Mutational analysis of a minibinder against dephospho-CoA kinase

The surface covered by the binder was a broad stretch of helices and loops, with hydrophobic patches set among charged side chains. It belonged to dephospho-CoA kinase from a Gammaproteobacteria bacterium, and the binder was a helical design of 91 residues. None of the designs was made or assayed, so all structures and binding effects are predictions.

Target sequence: MSYLRVDGSNMKETKKTHAIGLTGGIGSGKSTVSDIFRNLGVPVLSADQISRDLVTPDSPLLQQIVDTFGTDIQNSDGSLDRTGLAKIVFNNPERLKILESILHPPIRKTMSEAVSAFKGGYCILEIPLLIETGQWQTVDRVLVVTSDPEAKIGRLTGTRNLTQQDVQKVMAAQLTDRERIQYADDVLKNDGTLDDLARQVEKLHALYSSLFDS

Starting binder sequence: QREEILLDLGERLFKLSDAEMEFLMEESFIYETFFFAKIFAALEKKAREARRRGDPEEARRLEAILRRMERLWDRAVRRRRRRRRRRRRRR

Each variant was built on and compared with the baseline, the best design up to that point. Throughout, mutated positions belong to the binder, and the partners they contacted belong to the target.

The first variant changed F to L at position 35, where the ring had rested on target L129. Computed binding fell sharply. No reliable bound arrangement emerged, leaving no new contacts to explain the loss.

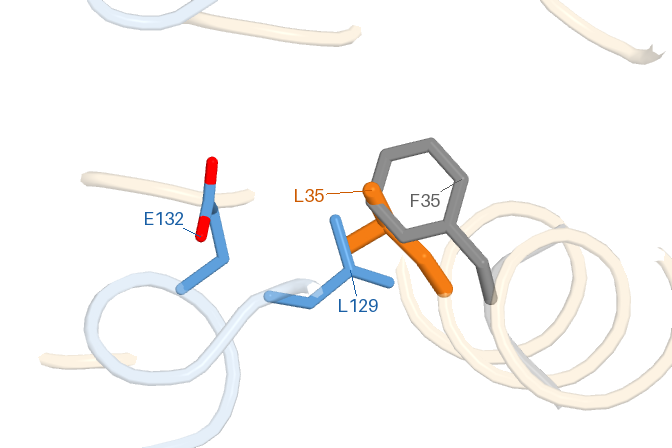
F to L at position 35 beside target L129 and E132, with the old side chain in gray, the new one in orange and target residues in blue. These views use one predicted model apiece and draw its polar contacts as dashes; the description keeps to bonds found in a majority of the models.

The next variant combined F to Q at position 23 with F to W at position 35. F23 had lain against target I26, R160, L162 and V170, and F35 against L129. This was a much poorer predicted binder, and it could not be placed on the target with confidence. Loss of nonpolar contact at 23 or crowding at 35 could have been responsible.

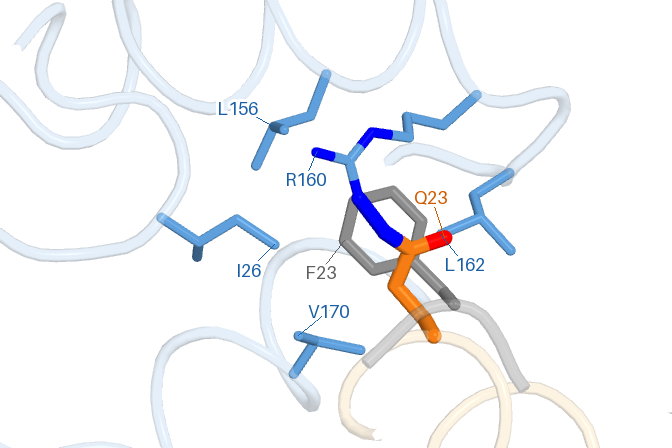
F to Q at position 23, with target I26, L156, R160, L162 and V170.

F to L at position 35 was then paired with F to Y at position 40, whose ring had touched target F90 and N91. Computed binding went down. Both new residues kept the old partners, but binder I5 left target L175 and binder E70 lost its hydrogen bond to N91. The contacts did not explain why the pair cost less than L35 alone.

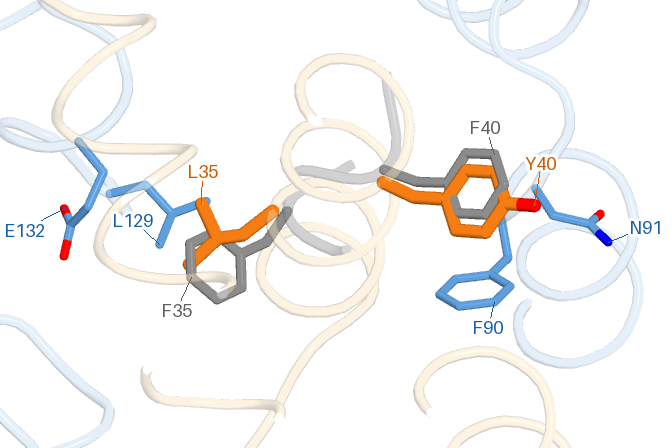
F to Y at position 40 and F to L at position 35, with target F90, N91, L129 and E132.

R to L at position 80 replaced an arginine that hydrogen-bonded to target T83 and lay near the positive charge of target R82. Computed binding rose markedly, and this variant became the baseline. The leucine only grazed T83, so relief of charge repulsion seemed a likelier cause than new packing at this position.

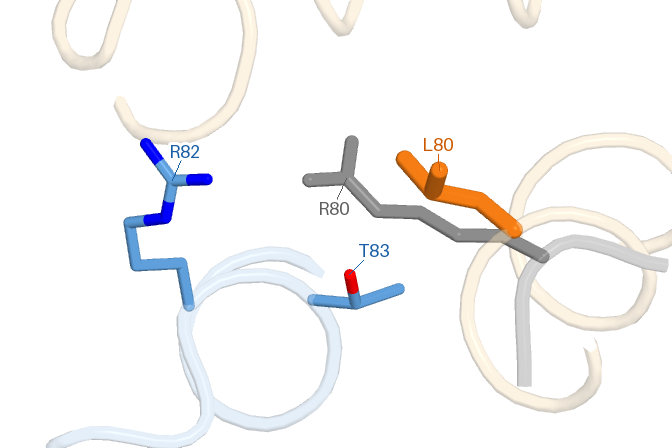
R to L at position 80, with target R82 and T83.

On this baseline, I to R at position 5 was made with R to E at position 84. I5 had touched target E132, while R84 had hydrogen-bonded to T83 close to R82. The variant was expected to be a far weaker binder. R5 formed a hydrogen bond to target Y183, E84 found no lasting partner, and binder F29 lost its backbone hydrogen bond to D48. Any relief of repulsion was apparently outweighed, although neither mutation could be singled out.

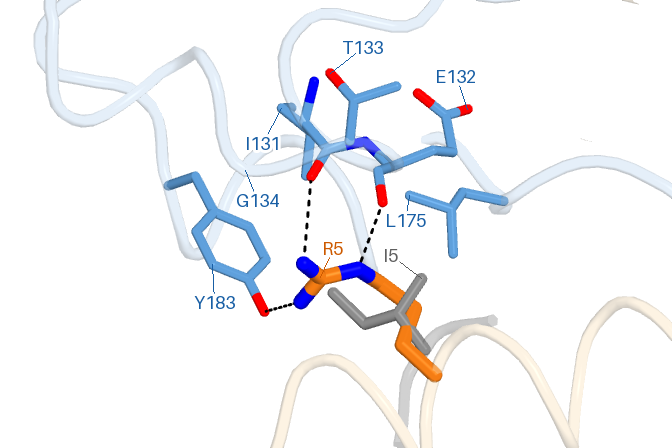
I to R at position 5, with target I131, E132, T133, G134, L175 and Y183.

L to F at position 9 enlarged a side chain lying against target E132 and Q174. The result was a much poorer predicted binder. The ring kept both partners and also reached A173 and L175, so the contacts offered no clear explanation, though its bulk may have fitted poorly.

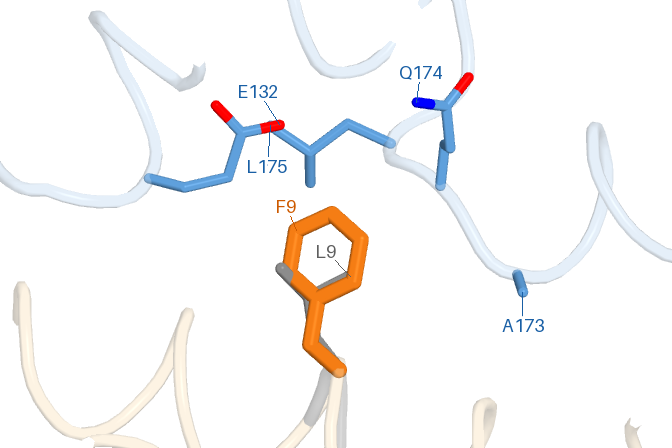
L to F at position 9, with target E132, A173, Q174 and L175.

L to N at position 80 put a polar amide where leucine had brushed target T83. Computed binding dropped. Asparagine restored a hydrogen bond to T83, while binder F29 lost contact with V55 and binder E70 with F90. Leucine thus surpassed both residues that bonded to T83, suggesting that this bond did little to repay the removal of a polar group from water.

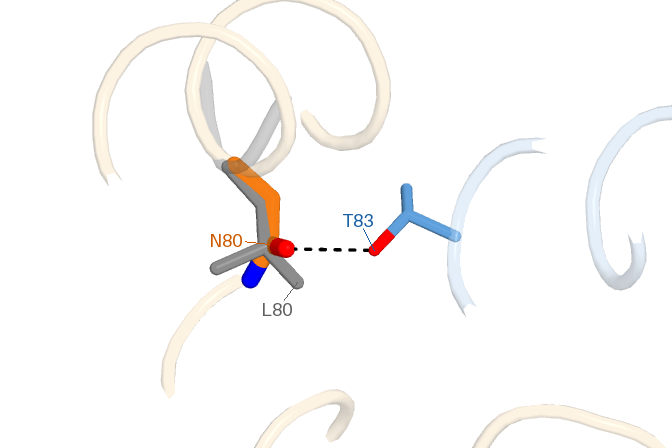
L to N at position 80, with target T83.

Another variant joined E to L at position 32 with F to Y at position 35. E32 had formed a salt bridge with target R82 and hydrogen bonds with T83, and F35 had contacted L129 and E132. A far weaker binder was expected, and no dependable complex was obtained. Removing the polar anchor or adding a hydroxyl beside L129 might each have contributed.

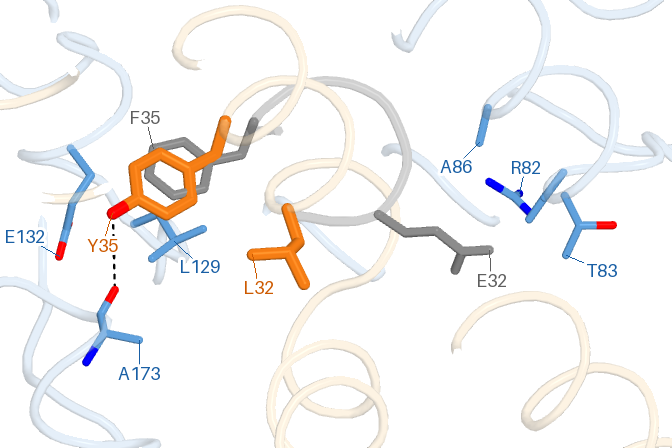
F to Y at position 35 and E to L at position 32, with target R82, T83, A86, L129, E132 and A173.

Y to L at position 31 was introduced with W to Y at position 73. Y31 had touched target L129 and hydrogen-bonded to Q174, while W73 had covered A86, K87 and F90. Computed binding was essentially unchanged, and the baseline was kept. L31 retained L129 but lost the hydrogen bond, whereas Y73 kept its neighbours and bonded to the A86 backbone. Either both mutations were tolerated or their effects cancelled.

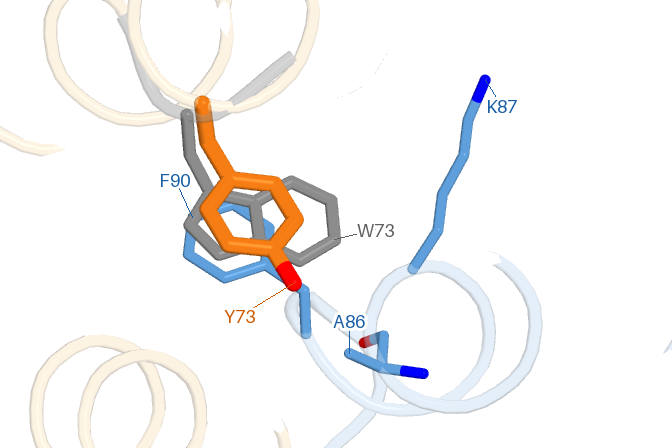
W to Y at position 73, with target A86, K87 and F90.

E to I at position 32 and K to Y at position 38 replaced residues that formed salt bridges with target R82 and E100, respectively. Computed binding went down steeply. I32 made only glancing contact with L129, and Y38 lay against L96, E100 and T133, hydrogen-bonding to E100. The new contacts probably could not make up for the combined loss of charge pairing.

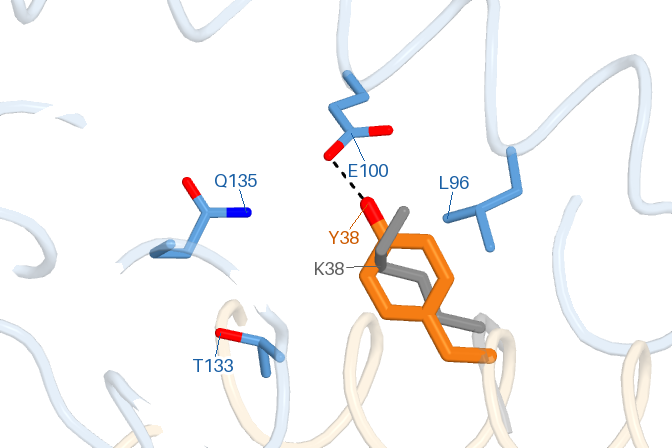
K to Y at position 38, with target L96, E100, T133 and Q135.

F to L at position 29 altered a residue nestled among target S51, R52, V55, L80 and R82, with its backbone bonded to D48. The variant was a poorer predicted binder. Leucine kept only R82, and binder E26 lost its salt bridge to R160. The smaller side chain presumably underfilled the pocket.

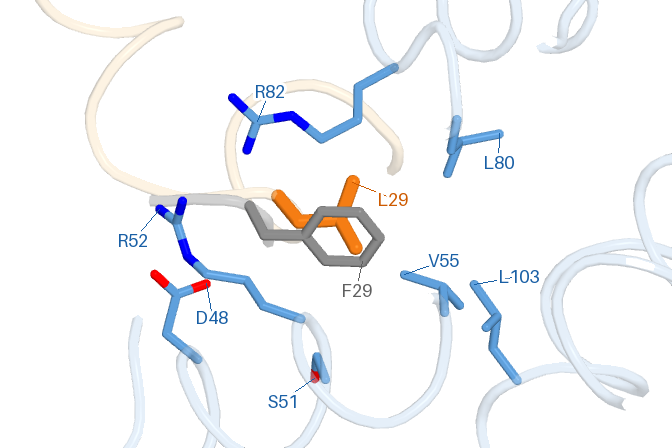
F to L at position 29, with target D48, S51, R52, V55, L80, R82 and L103.

A to W at position 37 placed a large ring where a methyl group had met target V89, F90 and L96. This design was expected to bind much more weakly. Tryptophan touched only L96, binder I30 left P128, and binder E32 lost its salt bridge to R82. The bulk had probably displaced the binder's third helix.

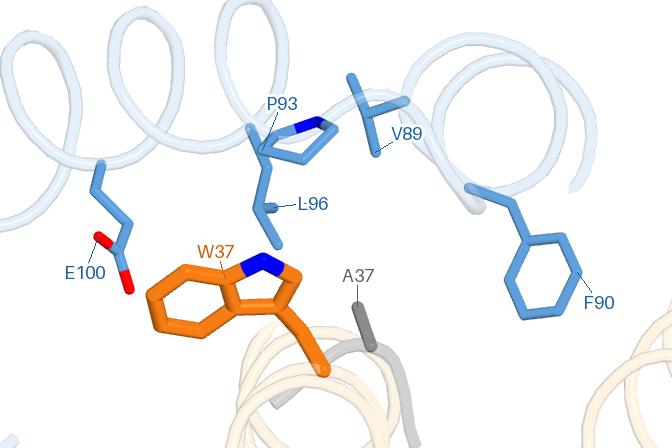
A to W at position 37, with target V89, F90, P93, L96 and E100.

E to R at position 32 came with F to Y at position 34. E32 had paired with target R82, and F34 had sat among L96, L99, E100 and L103. A large fall in computed binding followed. R32 had no stable partner, and Y34 kept only L96 and E100. Repulsion from R82 and a hydroxyl in a leucine-rich patch were both plausible causes.

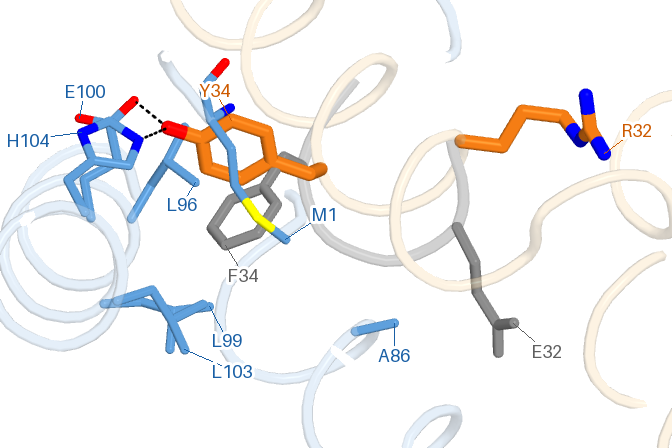
F to Y at position 34 and E to R at position 32, with target residues including A86, L96, L99, E100 and L103.

E to Q at position 32 was combined with D to E at position 74. E32 had engaged target R82 and T83, whereas D74 had no persistent contact. Computed binding stayed about level, and the baseline remained. Q32 moved to L129, and E74 likewise had no partner. The salt bridge therefore appeared dispensable here, so its loss alone was unlikely to explain the other variants at 32.

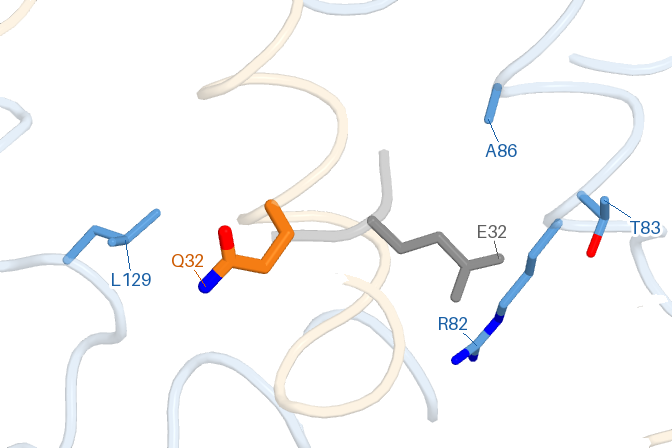
E to Q at position 32, with target R82, T83, A86 and L129.

E to Q at position 20 was paired with E to D at position 70. E20 had touched target V170 and formed a salt bridge with K169, but also lay against the negatively charged D166. E70 had touched F90 and hydrogen-bonded to N91. The variant was a better predicted binder and became the baseline. Q20 kept its neighbours and exchanged the salt bridge for a hydrogen bond to D166, while D70 kept only the bond to N91. Relief of repulsion from D166 was a likely reason, although neither mutation was examined alone.

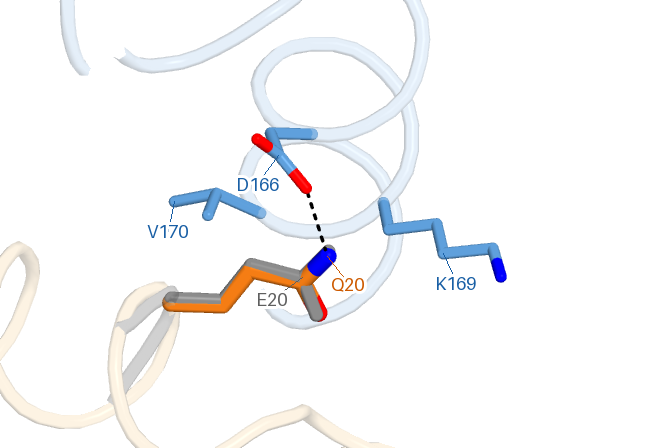
E to Q at position 20, with target D166, K169 and V170.

The best design overall thus carried R to L at position 80, E to Q at position 20 and E to D at position 70. Its interface was modelled with confidence, and it was expected to be a much stronger binder than the starting design.

Final binder sequence: QREEILLDLGERLFKLSDAQMEFLMEESFIYETFFFAKIFAALEKKAREARRRGDPEEARRLEAILRRMDRLWDRAVRRLRRRRRRRRRRR

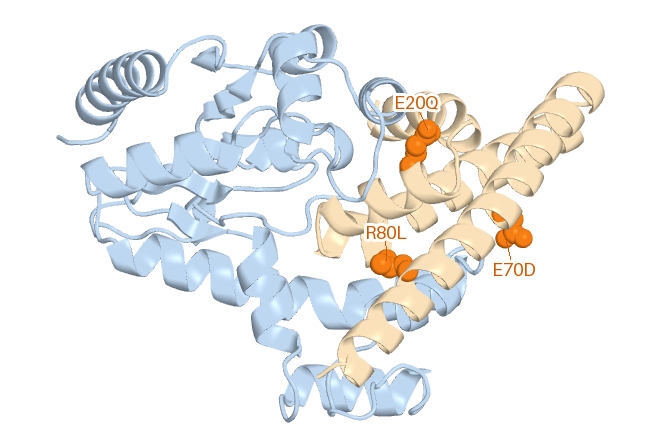
The final complex, with the target in pale blue, the binder in pale orange and the side chains that differ from the start as orange spheres.

Taken together, the predictions favored an interface centred on the binder's third helix: phenylalanine at 29 in the pocket by target V55, phenylalanine at 35 against L129, and a small residue at 37 against V89 and F90. On the first helix, leucine was preferred to phenylalanine at 9. Paired mutations gave less direct support for keeping binder I5, F23 and F34 nonpolar, K38 opposite target E100, and glutamate or glutamine at 32.

Around this core, the predictions favored neutral side chains at two sites where like charges had met: leucine at 80 near target R82 and, with less certainty, glutamine at 20 beside target D166, accompanied by aspartate at 70. They argued against adding bulk at 9 or 37, shrinking the rings at 29 or 35, and taking an extra contact or hydrogen bond as sufficient evidence of a better fit.